Mutating a nanobody against a transcriptional regulator

The target is a transcriptional regulator, or possibly one domain of it: MNSFERRNKIVDLINTQGSVLVMDLSNTFGISEVTIRADLRLLEEKGLVTRFHGGAAKPGSQLAAGDHQDVSRDDRVQLASDPKKRIAQAAAAMVEEGMTIILDSGSTTLLIAEALARKSNITVITNSLPAAFTLSENKDLTLVVCGGTVRHKTHSMHGTIAERSLHGISADLMFVGADGIDATNGITTFNEGYSISGVMAAAAHKVIAVLDATKFNRRGFNQVLPMDKIDCVITDDTISKQDKAALAKTGVELMIV

The starting binder is a 120-residue nanobody: QVQLVESGGGLVQPGGSLRLSCAASGFTIRRNIMSWVRQAPGEGFEWVSSIFGTVYTADGDSAKGRFTTSRDDAKNTLYLQMSNLQPEDTGVYYCATGISVRLLEDIVSWGQGTQVTVSS

The two are predicted to dock like this:
């Protein structure tokens, strides 16, 4: 395969898959990563792709890994779209008829809400306005929205009224996202202010953290939940062996999708 | 005890079809990641497909468009419907469970395997 044919196939892969990794392209084409990086550099110069550390994506994608500054949630989803979608689909696949689910706010939990929108005979409790809107169209599920004070940056309800909405609730599952995870500190967020996640977790029988592998060994400003309050972590297949071993020592269940 | 028993392998001509079964005991397959993995003669293991929960399925490159993974929760049985089989599909097909889709290093339990031979 000549370099022209190879570069065309790289663009086709990016257009169908959203992004590609240098290591995967090297394995696919049977050539060095140096050659792949040279191809991606040329394609970026032509405006056909946008490079990021270790790969390339469709032009215009935001690929600053680990930067959770005040960019829109849509930009974050695009940065990790395939892993987050796989995680959300696996989370939704845990939900069976008759269950009551607590859904925290965040981009991954919004994708869970979208996957749950096809379910019937479930109850979903959420403080997330986007998740609530998505689920409100499904007449076959019961939606309970925590009232409260809107946190505009996350479009979610917080405060005493929101916490009182959870009083007397007993849920089967809670799904919770975060901006960072490590075995010592649990899950953390860059969002300032207190979090309702502790009250939600106390109301649920099983707490499932949903985050892609880019969140490992990152620490946000505030703790979302300590590790001993998390029963299961769902993450993607780019998790390192070191991070797998660290989680195994905590006793948390791990699902890799 | 966890036990996985594959069946349904055999000899088939190119272009033919087979349906593999995996009877599971000692756990509920619906609540676990279930995978098909194959090993061609003289080759390493290749992930074929996985299924989990109510609606999660994932297919490897070898399965796309030709193989369909399903399960019968009442029988606690996993299936692989293979169509348009080619000589390259010859190998031992294993039923497996673990914590990962795609990552063979995270497989916890394997069946004994069933032989699929595409004639030539």
């Amino acid at each position: 395969m000549n370099s022209f044919e190879r570069r065309n196939k790289i663009v086709d892969l990016i257009n169908t898959q959203g992004s590609v990794l240098v290591m995967d392209l090297s394995n696919t084409f049977g050539i060095s990563e140096v050659t792949i990086r040279a191809d991606l550099r040329l394609l970026e110069e032509k405006g056909l792709v946008t490079r990021f550390h270790g790969g390339a994506a469709k032009p215009g994608s935001q690929l600053a890994a680990g930067d959770h500054q005040d960019v829109s949630r849509d930009d974050r989803v695009q940065l990790a779209s395939d892993p987050k979608k796989r995680i959300a689909q696996a989370a939704a696949a845990m939900v069976e008829e008759g269950m009551t689910i607590i859904l925290d706010s965040g981009s991954t939990t919004l994708l869970i809400a979208e996957a749950l929108a096809r379910k019937s005979n479930i109850t979903v409790i959420t403080n997330s306005l986007p998740a609530a809107f998505t689920l409100s169209e499904n007449k076959d599920l019961t939606l309970v929205v925590c009232g409260g004070t809107v946190r505009h940056k996350t479009h979610s309800m917080h405060g005493t009224i929101a916490e009182r909405s959870l009083h007397g609730i007993s849920a089967d599952l809670m799904f919770v996202g975060a901006d960072g995870i490590d075995a010592t500190n649990g899950i953390t967020t860059f969002n300032e202010g207190y979090s309702i996640s502790g009250v939600m977790a106390a109301a649920a029988h099983k707490v499932i953290a949903v985050l892609d592998a880019t969140k490992f060994n990152r620490r946000g400003f505030n703790q979302v939940l300590p590790m001993d309050k998390i029963d299961c972590v769902i993450t993607d297949d780019t998790i390192s062996k070191q991070d797998k071993a660290a989680l195994a020592k905590t006793g948390v269940e791990l699902m890799i999708v | 005890q966890v036990q996985l028993v594959e069946s349904g392998g055999g000899l088939v001509q190119p272009g033919g079809s087979l349906r593999l079964s995996c009877a599971a005991s000692g756990f509920t397959i619906r609540r676990n990641i279930m995978s098909w993995v194959r090993q061609a003669p003289g080759e390493g293991f290749e992930w074929v497909s996985s299924i989990f929960g109510t609606v999660y399925t994932a297919d490897g490159d070898s399965a796309k468009g030709r193989f369909t993974t399903s399960r019968d929760d009442a029988k606690n049985t996993l299936y692989l419907q293979m169509s348009n089989l080619q000589p390259e599909d010859t190998g031992v097909y294993y039923c497996a469970t673990g914590i990962s889709v795609r990552l063979l290093e995270d497989i916890v339990s394997w069946g004994q395997g069933t032989q699929v031979t595409v004639s030539s």

The site on the target combines a helix carrying Arg86, Gln89, Ala90, Ala93 and Met94 with a strand running from Leu254 to Val257. Around them lie the charged residues Glu96, Lys119, Asp237 and Lys244. The nanobody's CDR2 loop faces the helix, CDR3 follows the strand, and CDR1 reaches target Glu96 and Met255. Numbering is sequential along each chain and follows no antibody scheme.

All structures and effects on binding here are computed, so treat them as plausible estimates rather than measurements. Each step mutates the parent, meaning the best design so far.

What does R102S do in CDR3? The variant is predicted to bind far worse. Binder Arg102 forms a salt bridge with target Asp237 and rests against target Arg86 despite their like charges. Serine still hydrogen-bonds to Asp237, but the nanobody shifts, suggesting that a short, neutral side chain cannot replace arginine's reach and charge.

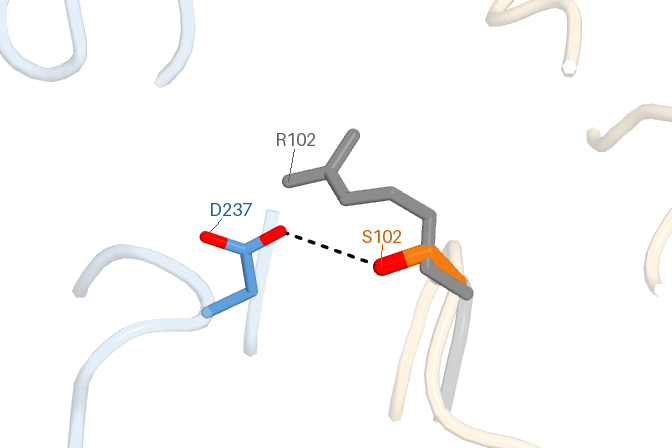
R102S beside target Asp237, with the old side chain in gray, the new one in orange and target residues in blue. Dashes in these pictures mark polar contacts in a single prediction; the text goes by what most predictions agree on, which may be fewer bonds.

How does F52K/D106V, spanning CDR2 and CDR3, fare? The predicted effect is strongly negative. In the parent, Phe52 covers target Ala90, Ala93, Met94 and Met255, while Asp106 pairs with target Lys244. The variant cannot be placed reliably on the target. Putting a charge on a hydrophobic patch and removing a salt bridge could both hurt, and this step cannot separate them.

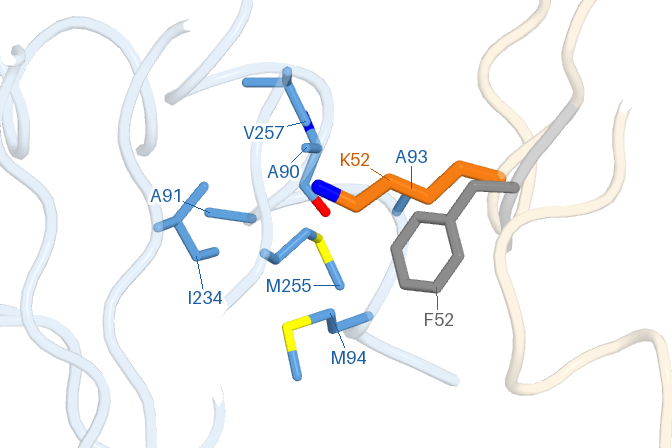
F52K, placed in the parent's pose, near target Ala90, Ala93, Met94 and Met255.

What follows from S100G in CDR3? It is predicted to impair binding severely. Binder Ser100 lies against target Ile256, whereas glycine only grazes it and the pose moves. Glycine's flexibility may also loosen the stretch of loop that pairs with the target strand.

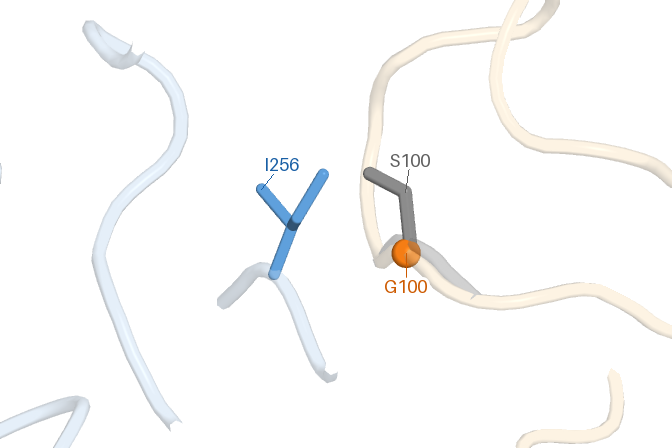
S100G next to target Ile256.

What about A58E in CDR2? This variant is predicted to bind better and becomes the parent. Binder Ala58 has no consistent contact, while glutamate just reaches target Ala80 and Arg86. Attraction to the positive arginine is a plausible reason, although no salt bridge appears.

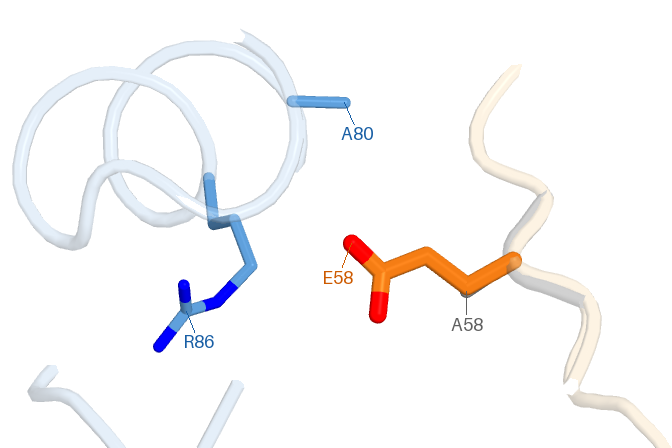
A58E with target Ala80 and Arg86.

How does the complex respond to Y56A in CDR2? The mutation is predicted to destabilize it greatly. Binder Tyr56 spans target Gln89 and Ala90 on the helix and Val257 on the strand. With alanine, no dependable pose emerges, probably because a methyl group cannot cover the same surface.

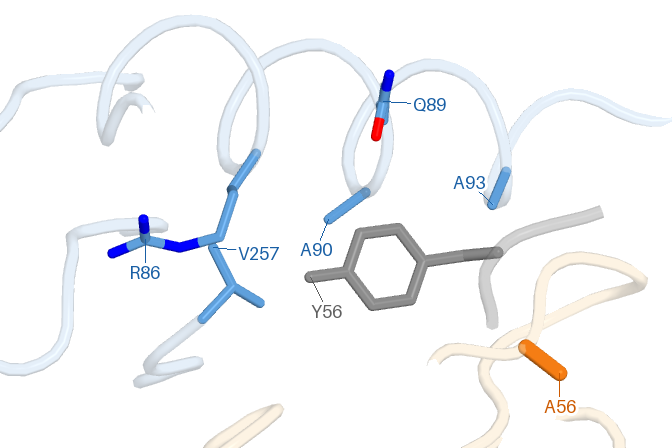
Y56A, placed in the parent's pose, near target Gln89, Ala90 and Val257.

What happens with V55D, also in CDR2? The predicted effect is positive, and the mutation is carried forward. Binder Val55 brushes target Ala93. Aspartate does the same and also comes just within reach of target Lys119, while binder Thr54 settles against Ala93. The gain may reflect both charge attraction and a closer fit next door.

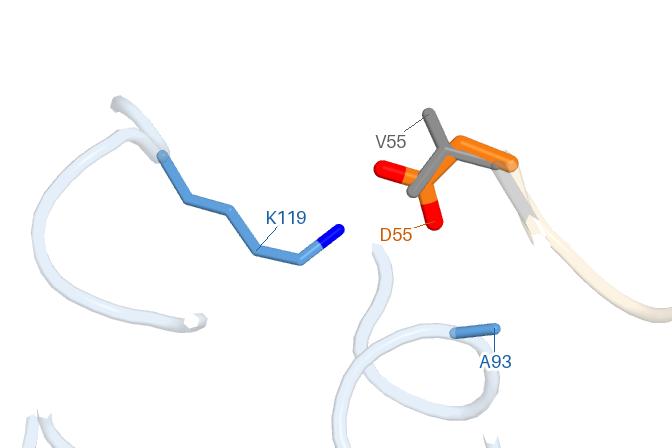
V55D beside target Ala93 and Lys119.

Where does T54W/D106A, in CDR2 and CDR3, lead? The pair is predicted to impair binding sharply. Binder Thr54 hydrogen-bonds to target Lys119 and to the backbone of target Ala93, and binder Asp106 forms a salt bridge with target Lys244. The variant has no trustworthy pose. Tryptophan may be too bulky here, and alanine cannot pair with lysine, but neither mutation is tested alone.

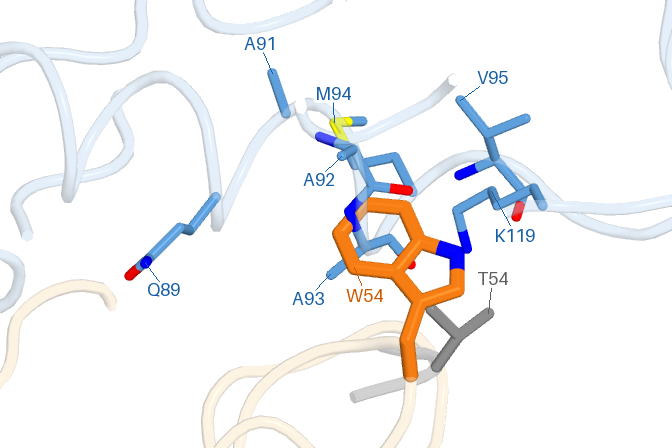
T54W, placed in the parent's pose, near target Ala92, Ala93, Met94 and Lys119.

What does Y56F do in CDR2? This variant is predicted to bind much worse. The nanobody shifts, and the ring leaves target Ala90 and Val257 for Ala80 and Arg86, keeping Gln89. Binder Phe52 loses target Ala93, Met94 and Met255, and new CDR1 contacts, including a salt bridge from Arg31 to target Glu96, apparently fail to compensate. Together with Y56A, this suggests that the whole tyrosine matters, although no specific contact explains the role of its hydroxyl.

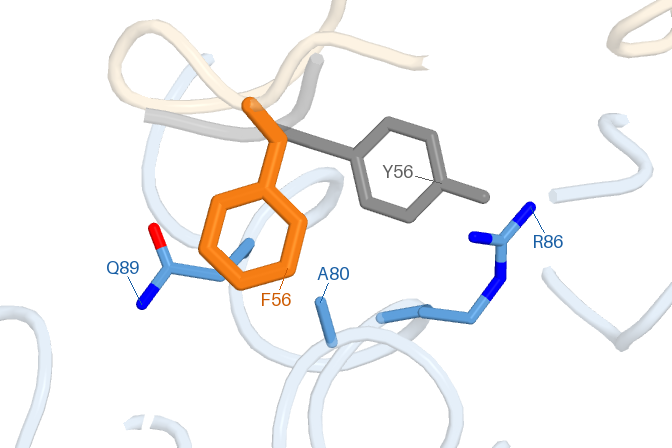
Y56F with target Ala80, Arg86 and Gln89.

How does R102W fare in CDR3? It is predicted to destabilize the complex severely. The parent's Arg102 pairs with target Asp237 and hydrogen-bonds to the backbone of target Val257. Tryptophan leaves the nanobody's placement uncertain, so bulk seems no substitute for a flexible, charged side chain.

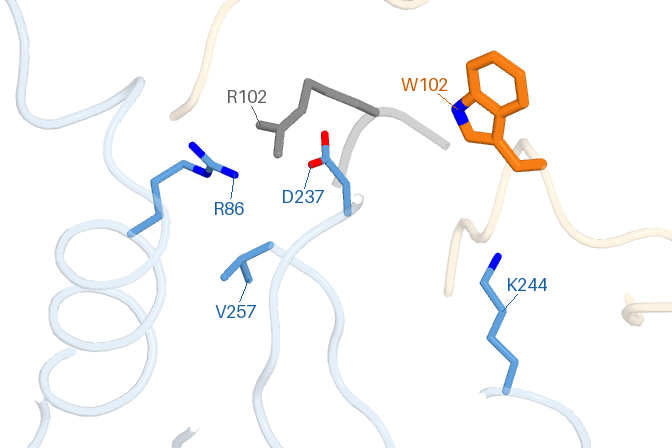
R102W, placed in the parent's pose, near target Arg86, Asp237, Lys244 and Val257.

What is the effect of S100N in CDR3? The predicted effect is strongly negative. Asparagine contacts target Ile256 as serine does, but the pose changes. Binder Thr54 and Leu103 lose their packing against target Ala93 and Asp237 respectively, and binder Arg102 loses its hydrogen bond to target Val257. Since glycine also does poorly, serine may be about the size this position accommodates.

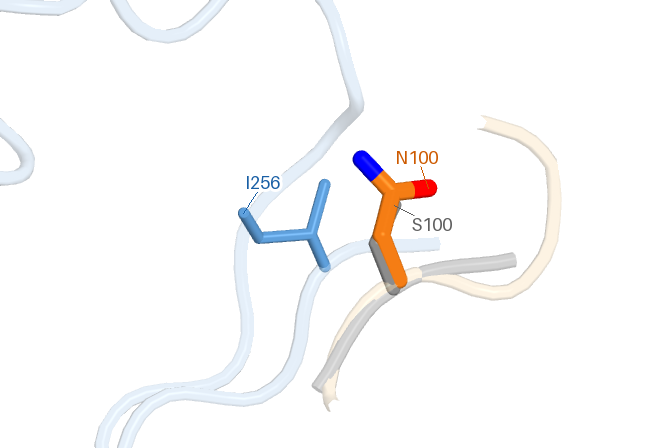
S100N next to target Ile256.

And R102Q in the same loop? The variant is predicted to bind far worse, and no reliable pose is found. Glutamine is fairly long and can donate hydrogen bonds, but it cannot form arginine's salt bridge with target Asp237. Serine, tryptophan and glutamine all remove the positive charge, making that the likeliest shared cause.

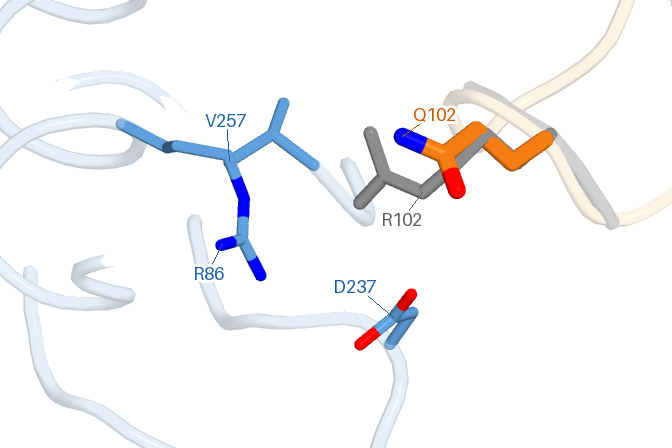
R102Q, placed in the parent's pose, near target Arg86, Asp237 and Val257.

What comes of G53Y in CDR2? It is predicted to impair binding greatly. Binder Gly53 makes only glancing contact with target Ala93, and the tyrosine variant has no well-defined place on the target. There may be no room for a ring, or the loop may need a backbone shape that glycine adopts most easily.

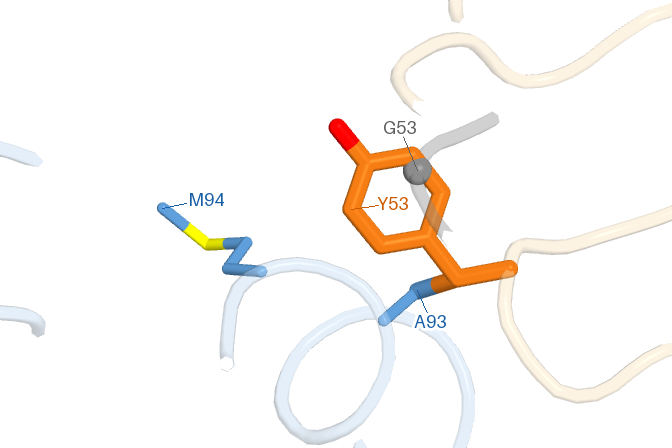
G53Y beside target Ala93 and Met94.

How does E58M in CDR2 compare with the parent? It is predicted to bind worse. Methionine makes fuller contact with target Ala80 and Arg86 than glutamate does, yet binder Arg102 loses its hydrogen bond to target Val257. With glutamate ahead of both alanine and methionine, charge appears to count for more than packing here.

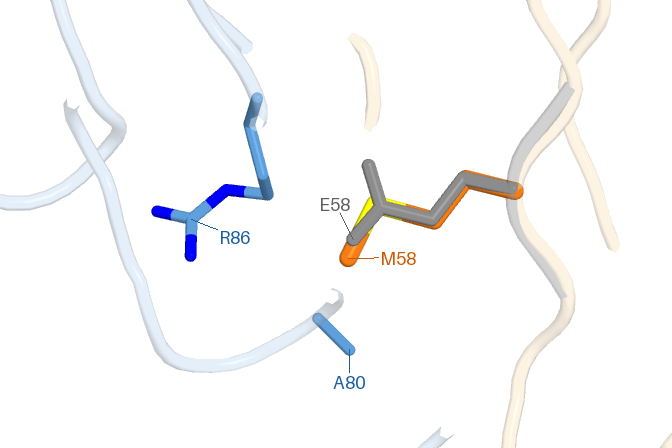
E58M with target Ala80 and Arg86.

What does T57I/L103G, in CDR2 and CDR3, bring? The pair is predicted to improve binding, and both mutations join the parent. Neither threonine nor isoleucine at binder position 57 touches the target consistently, and glycine gives up the contact of binder Leu103 with target Asp237. The contacts do not explain the gain. Removing a hydrophobic group from beside a charge might help, but neither mutation can be credited alone.

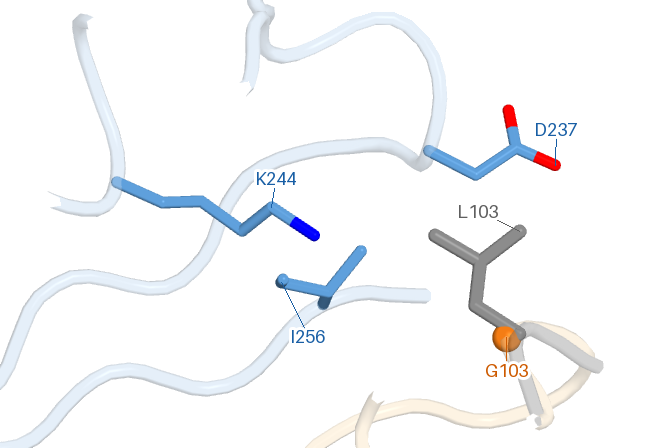
L103G near target Asp237, Lys244 and Ile256.

What does I99V do in CDR3? The predicted effect is about neutral, and the parent keeps Ile99. Valine loses the side-chain contact with target Leu254 but retains the backbone hydrogen bond with target Ile256. The backbone pairing therefore seems more important than isoleucine's extra carbon.

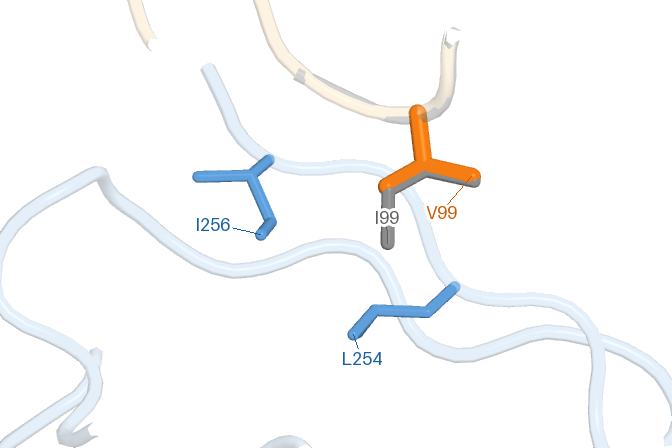
I99V beside target Leu254 and Ile256.

How does the complex respond to E105T in CDR3? The mutation is predicted to destabilize it. Binder Glu105 forms a salt bridge with target Lys244, which the shorter, neutral threonine scarcely reaches. Binder Arg102 gains contact with target Arg86, but binder Tyr56 and Ser100 lose their packing against target Val257 and Ile256 respectively. The salt bridge may help seat the wider interface.

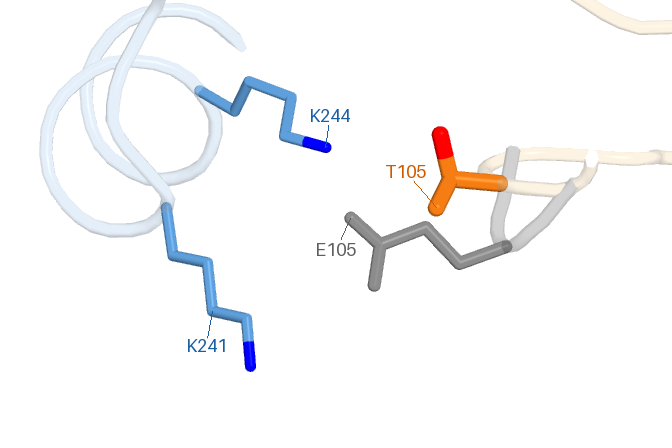
E105T near target Lys241 and Lys244.

The best design overall carries V55D/T57I/A58E/L103G. It is predicted to bind far better than the starting nanobody, and its interface is modelled with confidence.

Its sequence is: QVQLVESGGGLVQPGGSLRLSCAASGFTIRRNIMSWVRQAPGEGFEWVSSIFGTDYIEDGDSAKGRFTTSRDDAKNTLYLQMSNLQPEDTGVYYCATGISVRGLEDIVSWGQGTQVTVSS

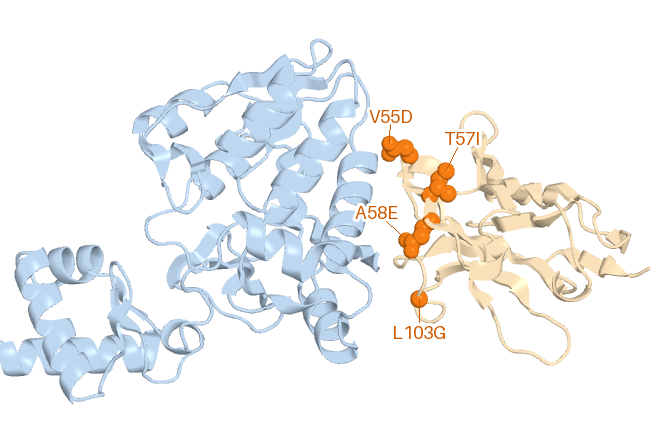
The whole final complex, with the target in pale blue, the binder in pale orange and the side chains that differ from the start as orange spheres.

What does this target want from a binder? Over the helix and adjoining strand, the predictions favor tyrosine at binder position 56 and glycine at 53. Binder Phe52 covers the hydrophobic patch and Thr54 supplies hydrogen bonds, and both look worth keeping, though each is changed only alongside Asp106. Along the target strand, binder positions 99 and 101 pair with the backbone, with isoleucine or valine acceptable at 99 and serine preferred at 100.

Around this core, the predictions favor complementary charges: binder Arg102 for target Asp237, binder Glu105 and probably Asp106 for target Lys244, and acidic residues at binder positions 55 and 58 near target Lys119 and Arg86. Binder Arg30 and Ile33 meet target Glu96 and Met255 but remain untested, while binder Ile57 and Gly103 are favored as a pair. The predictions argue against removing the tested salt bridges, trimming Tyr56, adding bulk at position 53 or resizing Ser100.